# Reshaping a minibinder against a Flavobacteriales protein

The target was an AZL_007920/MXAN_0976 family protein from Flavobacteriales, or possibly one domain of it.

Target sequence: MNKIFALLLLFTVLFSCTDNNTMELYDKVQKPGEVNIKGFSKPDVLQLRFNGQPVTIDGKTSYTNKIETQLQFVLDQGETNKLSVYNNETGAEIAKYNITYDNIDDYKDLYFFNLPGIYLQTYAVKPQVNLGKVGFEFIFPNLGELSGTSLKNVKGILKRENGVVLAEFDNISKDNFTAVKVYSFFSSTAPVYLELYKPGTTEPYAGSKMIQVKLKQHTGANMIVLQEKMENGEWVVKGDIDVAEYL

Starting binder: MIRRVIREIRRIIRKAIRNLRKLIRAIRRILRERGSLSQAEMSDHERNFLFIIYSALWDLGELLEEVEREQ

In silico complex, binder last:
Amino acid sequence: MNKIFALLLLFTVLFSCTDNNTMELYDKVQKPGEVNIKGFSKPDVLQLRFNGQPVTIDGKTSYTNKIETQLQFVLDQGETNKLSVYNNETGAEIAKYNITYDNIDDYKDLYFFNLPGIYLQTYAVKPQVNLGKVGFEFIFPNLGELSGTSLKNVKGILKRENGVVLAEFDNISKDNFTAVKVYSFFSSTAPVYLELYKPGTTEPYAGSKMIQVKLKQHTGANMIVLQEKMENGEWVVKGDIDVAEYL
Amino acid sequence: MIRRVIREIRRIIRKAIRNLRKLIRAIRRILRERGSLSQAEMSDHERNFLFIIYSALWDLGELLEEVEREQ
Repeated sequence: MNKIFALLLLFTVLFSCTDNNTMELYDKVQKPGEVNIKGFSKPDVLQLRFNGQPVTIDGKTSYTNKIETQLQFVLDQGETNKLSVYNNETGAEIAKYNITYDNIDDYKDLYFFNLPGIYLQTYAVKPQVNLGKVGFEFIFPNLGELSGTSLKNVKGILKRENGVVLAEFDNISKDNFTAVKVYSFFSSTAPVYLELYKPGTTEPYAGSKMIQVKLKQHTGANMIVLQEKMENGEWVVKGDIDVAEYL
Repeated sequence: MIRRVIREIRRIIRKAIRNLRKLIRAIRRILRERGSLSQAEMSDHERNFLFIIYSALWDLGELLEEVEREQ
């Protein structure tokens, strides 16, 4: 990114200085830091703040839909730089990141989706799905919030209403989408059903109640966010948010 | 022959590092006079400018370490 500028600075410095013979040792007390932000928010309007200062993107300090920018700064050892995500309408802090000399590599790429009822911090790319095929991916960020399970992931079996297995997902986790599983499109009006089990078993993932998620299907990518939700006094699992609609 | 070229490259890199550090000191003196010493007080332009200079310094330091390892 800055190699051209570095070369220009080097050239300028070499010709502008006639200094003494004292050798100056290079140290690594400071280093350059860069956070590549690639976020999305709909319908909420967000504001990013870096060390309390609003981040300007294309002349604006609040933004919606695609939220893409680079934060460039100098990192000093022993200092913490705070990057915060605020809902601009409510003033609520949605997320906070503590960025340091030692952990900057964890924040070089910051991906998020702020969608109705969910803030999702994950890398997601719409998978390539051939014409006439249906692709599914799942993520389960609030697993255990209502069910009380301590499981870190679940197994999913995607079925037609008649019980034919379309795909199996051995690791639906809280933090990452599964790999895409693909099957041939057979009907735009028929729902599909995801059954959720303890990993490596055919036992329901929480208690004795079989958890079944009714899903719409369409050709191309379906990137479903699973959520434990309360309905009519009972917790259920819903897959109402498809991230592919926003990519 | 190759060793002579390497020694000359090393000398140029060290000189560039010294000059960039002088530039950084001058810039930080100006920023101190303007009250823009912390990252929270710097403008986006000032922060980006320092990032560029420190990037050049970092790259040169990494290159120097690599050249000195081949000695």

All the structures and binding outcomes here came from computer models, and none was measured in an experiment.

## Design 1: Y54A

Binder Y54, in the second helix, rested against target Q30 and V74. In summary, replacing it with alanine moved predicted binding neither clearly up nor down.

A54 kept only the V74 contact. The binder lost links to target D19 and the V74 backbone, but its R28 gained salt bridges to target D76 and E79, which may have compensated. The starting binder remained the parent, the best design so far.

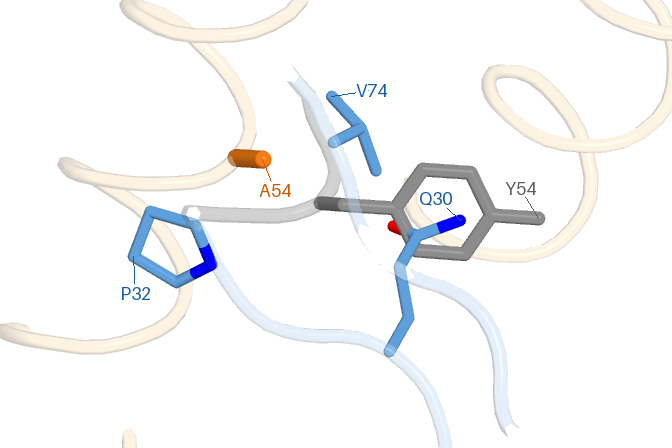
Y54A beside target Q30, P32 and V74, with the old side chain gray, the new one orange and target residues blue. In every panel, a dashed line is a polar contact in that particular model; the description keeps to bonds found in a majority of the models.

## Design 2: N19L

In the first helix, binder N19 touched target V13 and C17 and hydrogen-bonded to the V13 backbone. Put simply, N19L made the binder stick less tightly in the model.

L19 found no steady partner, the binder shifted, and salt bridges to target D19 and D27 disappeared. Leucine's side chain cannot form hydrogen bonds, so the replacement probably removed a positioning anchor. It was dropped.

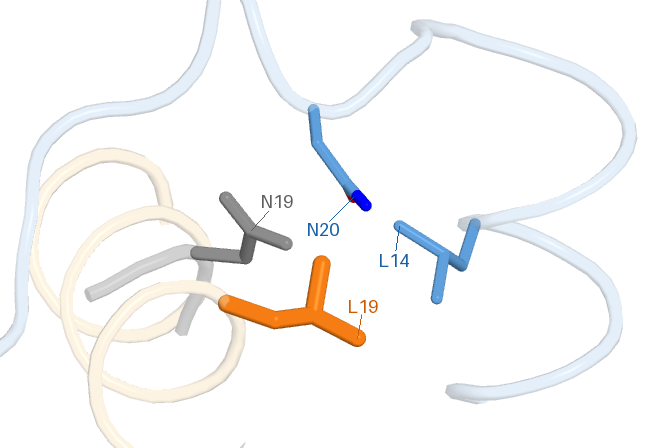
N19L with target L14 and N20.

## Design 3: D44E

Binder D44, in the second helix, only grazed target T56. Against the parent, the D44E variant won on predicted affinity.

E44 still just brushed T56, so its own contacts did not explain the gain. Elsewhere, the backbone of binder M42 hydrogen-bonded to target Q53 and binder W58 reached target Y26, while contacts with target D27 and L10 were lost. This design became the parent.

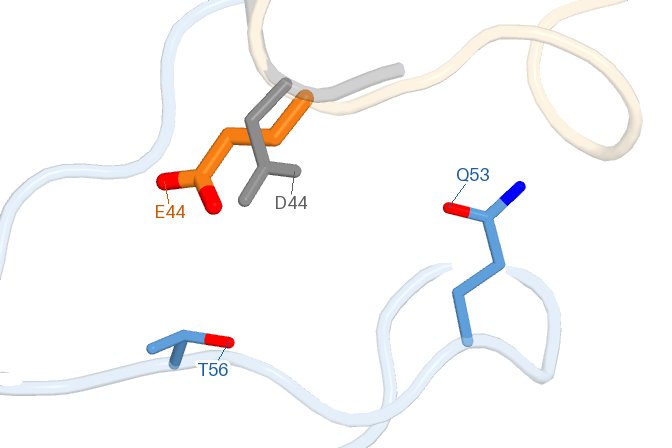
D44E near target Q53 and T56.

## Design 4: L57I+W58Y

In the second helix, binder L57 leaned on target Y26, while binder W58 spanned target Y26, K28, K31 and P32. The predictions marked L57I+W58Y as a likely major setback.

The model could not place this variant reliably. A smaller ring and a less helix-friendly isoleucine may both have spoiled the fit, but their effects could not be separated. Neither was kept.

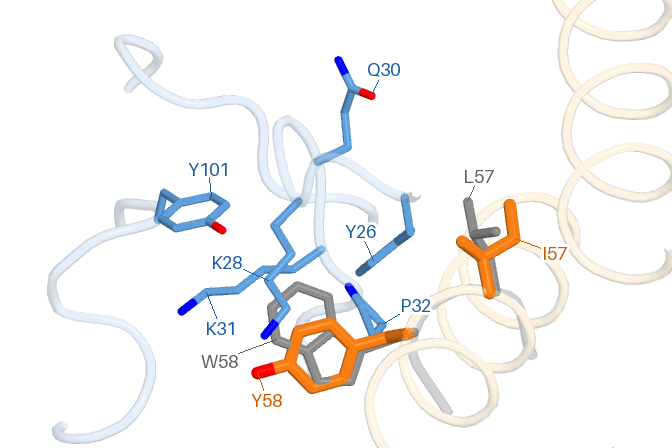
L57I+W58Y with target Y26, K28, Q30, K31 and P32.

## Design 5: L37N+L57R

Binder L37 sat in the loop between the helices with no lasting target contact, and binder L57 lay against target Y26. With L37N+L57R, the direction of predicted binding was upward.

N37 also lacked a partner, and R57 only skimmed target Y26, D27 and Q30. A positive charge near the acidic D27 may have helped, as might a more polar loop, but neither could be credited alone. Both were carried forward.

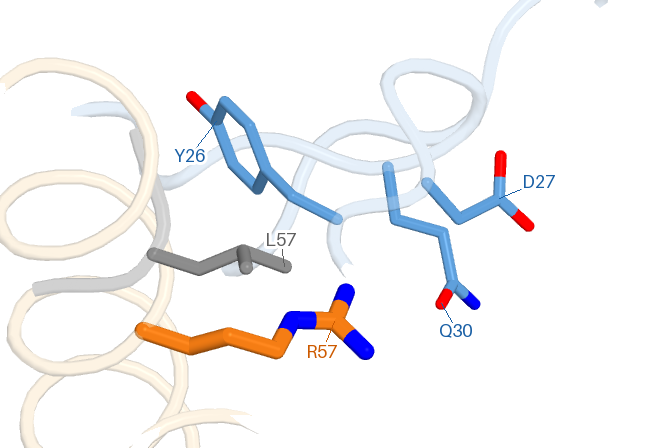
L57R beside target Y26, D27 and Q30.

## Design 6: R47T

Binder R47, in the second helix, lay against two target rings, F50 and F73. In plain terms, R47T was predicted to loosen the binder's grip greatly.

T47 kept F73 but lost F50, and a new contact between binder Q39 and target V74 did not make up the difference. Arginine's long chain and flat, charged tip suit aromatic surfaces, and threonine was probably too short to cover both rings. R47 stayed.

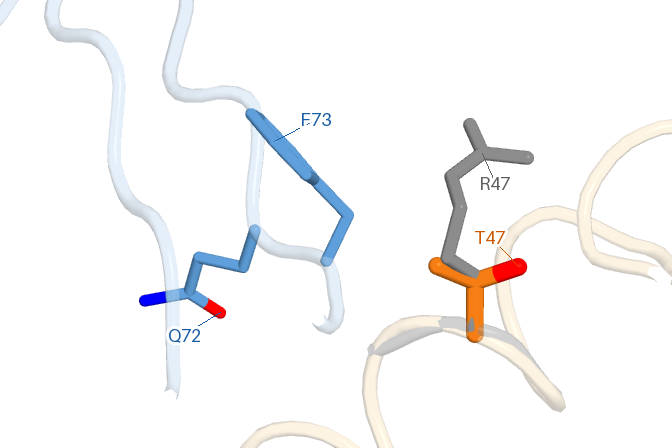
R47T with target Q72 and F73.

## Design 7: Y54A+R57L

Binder Y54 now hydrogen-bonded to target Q30 as well as touching Q30 and V74, while binder R57 brushed target Y26, D27 and Q30. Against the parent, Y54A+R57L lost heavily on computed affinity.

No trustworthy bound arrangement emerged. Alanine at 54 had been tolerated alongside L57 in design 1, so the tyrosine may have mattered more in this parent, though losing the arginine could also have contributed. The pair was discarded.

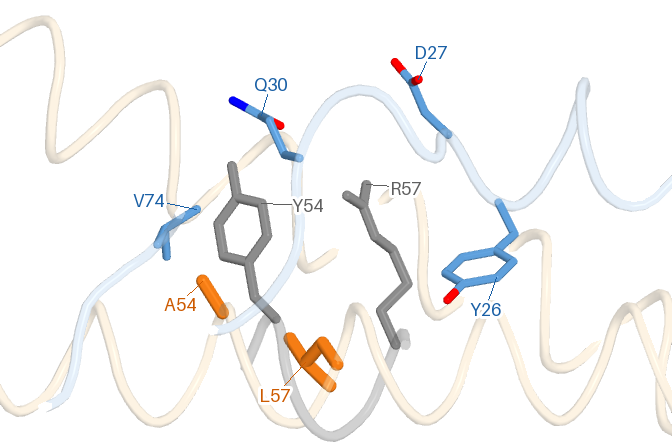
Y54A+R57L with target Y26, D27, Q30 and V74.

## Design 8: W58Q

Binder W58 covered target Y26, K28, K31 and P32. Judging by the model, W58Q was likely a setback.

Q58 held only P32. Binder Y54 also picked up that proline, but binder R14 left target L25, and binder E65 lost its salt bridge to target K28. Glutamine probably could not replace the broad face that tryptophan offered to proline and the lysines' carbon chains. The parent kept W58.

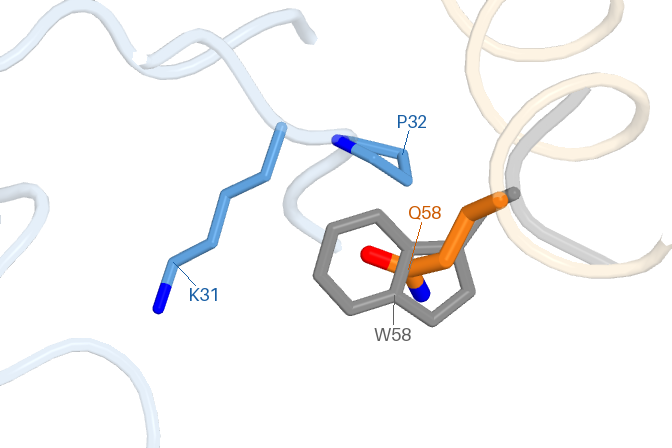
W58Q beside target K31 and P32.

## Design 9: Y54L+W58I

This design replaced two binder aromatics: Y54, on target Q30 and V74, and W58, on target Y26, K28, K31 and P32. In short, predicted binding went sharply downward.

L54 touched target Q30, K31, P32 and V74 but made no hydrogen bond, and I58 reached only P32. The binder shifted, gaining salt bridges to target D27 but losing the one to target K28, which now had binder R28's like charge nearby. Hydrophobicity alone apparently could not stand in for the two rings, and the parent was unchanged.

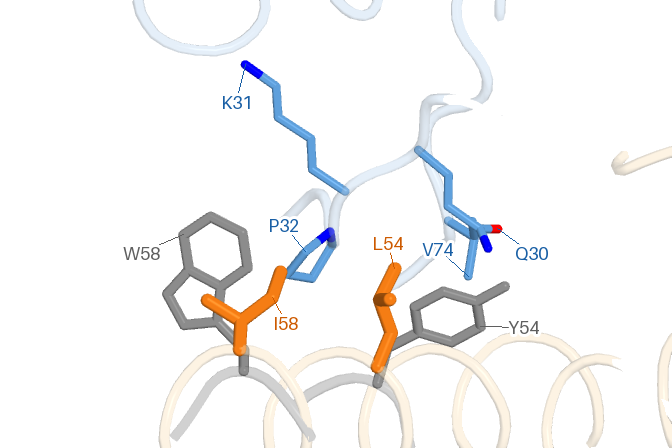
Y54L+W58I with target Q30, K31, P32 and V74.

## Design 10: F51L

Binder F51, in the second helix, nestled against the target's strands at P32, G33, E34, Q72 and F73. Put simply, F51L made the modelled binder stick far less tightly.

The variant had no dependable position on the target. Leucine is hydrophobic too, but probably lacked the flat surface needed to bridge these strands. F51 was retained.

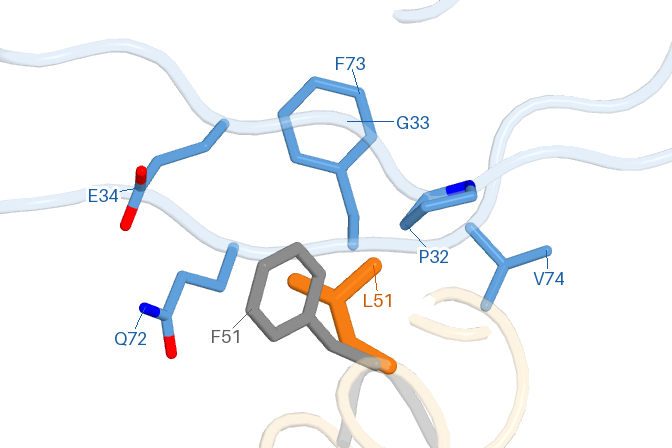
F51L among target P32, G33, E34, Q72 and F73.

## Design 11: Y54N

Binder Y54 lay on target Q30 and V74, with a hydrogen bond to Q30. Against the parent, Y54N lost by a wide margin on predicted affinity.

N54 kept V74 and bonded to the target K31 backbone instead. Despite new links to target D76 and Q30, binder loop residues Q39 and A40 lost hydrogen bonds, and binder S55 left target P32. Since alanine had been tolerated in the starting binder, tyrosine's value probably depended on context, perhaps on the Q30 bond it formed later. Y54 stayed.

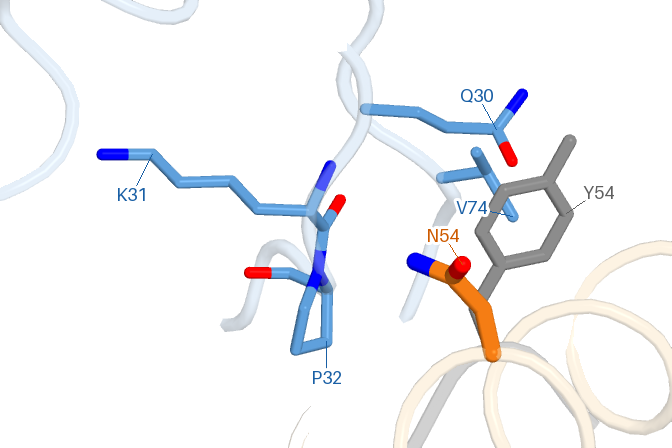
Y54N with target Q30, K31, P32 and V74.

## Design 12: S43A

Binder S43, in the loop, had no consistent contact with the target. For predicted binding, S43A was likely a wash.

A43 was equally unengaged, which may be why the hydroxyl mattered little. Binder R18 gained a contact with target D19, while binder R14 lost one with target L25. The replacement was not adopted.

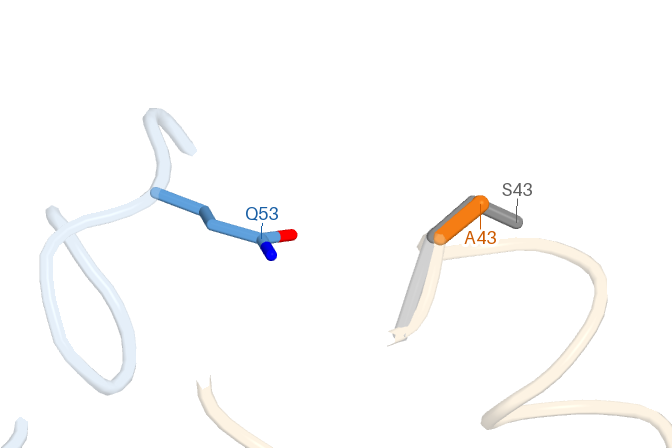
S43A near target Q53.

## Design 13: F51M

Methionine took the place of binder F51, whose ring met target P32, G33, E34, Q72 and F73. The direction of computed binding was steeply downward.

As with leucine, the model found no convincing complex. A flexible hydrophobic chain seemed no better a substitute than a branched one, suggesting that the ring's shape mattered. The parent stood.

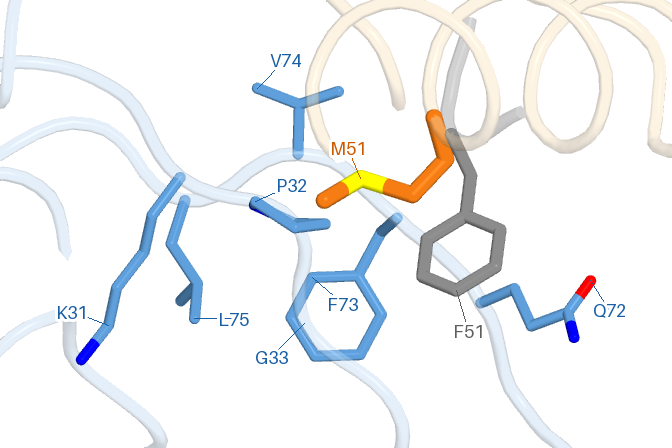
F51M among target K31, P32, G33, Q72, F73 and V74.

## Design 14: G61L

Binder G61, in the second helix, made only glancing contact with target Y26. Simply put, G61L was predicted to make the binder hold on more tightly.

L61 settled against target E24, D27 and K28. Binder R14 and R21 gained salt bridges to target E24 and D27, respectively, and binder R57 bonded to the D27 backbone, although R14 left target L25. Leucine probably filled empty space along the carbon portions of these charged residues, and may also have steadied the helix. This design became the parent.

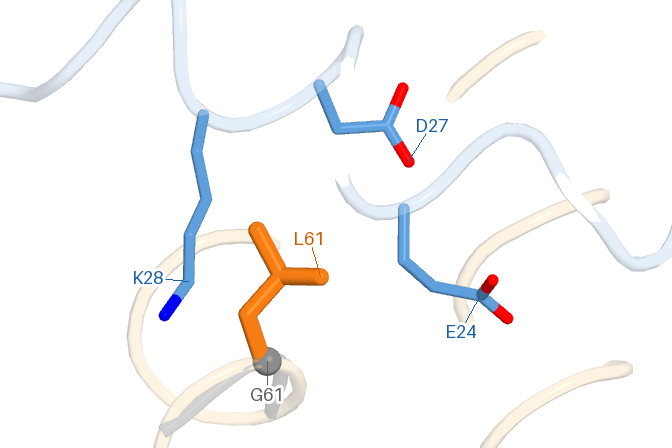
G61L beside target E24, D27 and K28.

## Design 15: E44D+R57L

Binder E44 lightly touched target T56 and Q70, while binder R57 now lay against target D27, forming a salt bridge and a hydrogen bond to its backbone. Against the parent, E44D+R57L lost badly on expected affinity.

The bound arrangement became uncertain. Leucine could make neither polar link to D27, a plausible cause, but shortening residue 44 may also have contributed. Neither reversal was kept.

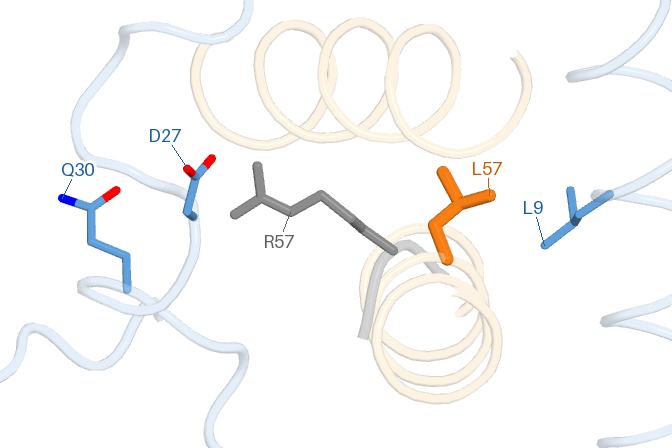
R57L with target L9, D27 and Q30.

## What this target wants from a binder

The best design carried L37N+D44E+L57R+G61L. It had a confidently modelled interface and was predicted to bind far better than the starting binder.

Final binder: MIRRVIREIRRIIRKAIRNLRKLIRAIRRILRERGSNSQAEMSEHERNFLFIIYSARWDLLELLEEVEREQ

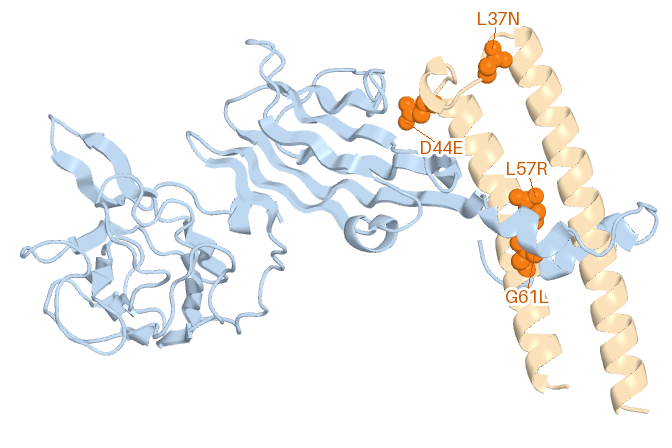
The final complex, with the target pale blue, the binder pale orange and side chains that differ from the start as orange spheres.

The predictions favored a row of aromatics on the binder's second helix: F51 across target P32 to E34, Q72 and F73; Y54 on target Q30 and V74; and W58 over target K28, K31 and P32. They also favored a long arginine at 47 to reach target F50, leucine at 61 against the target's E24 to K28 stretch, and a hydrogen-bonding asparagine at 19 for the target V13 backbone.

Complementary charges completed the modelled interface, with binder R14 facing target E24, binder R21 and R57 facing target D27, and binder E65 facing target K28. The effects of binder R57 and N37 were never isolated, and glutamate was preferred at 44 without a clear structural reason.

The predictions argued against shortening binder R47, making N19 hydrophobic, or trading the rings at 51 and 58 for nonaromatic side chains. The same caution applied to binder Y54 in the later parents, even though it had seemed dispensable at the start.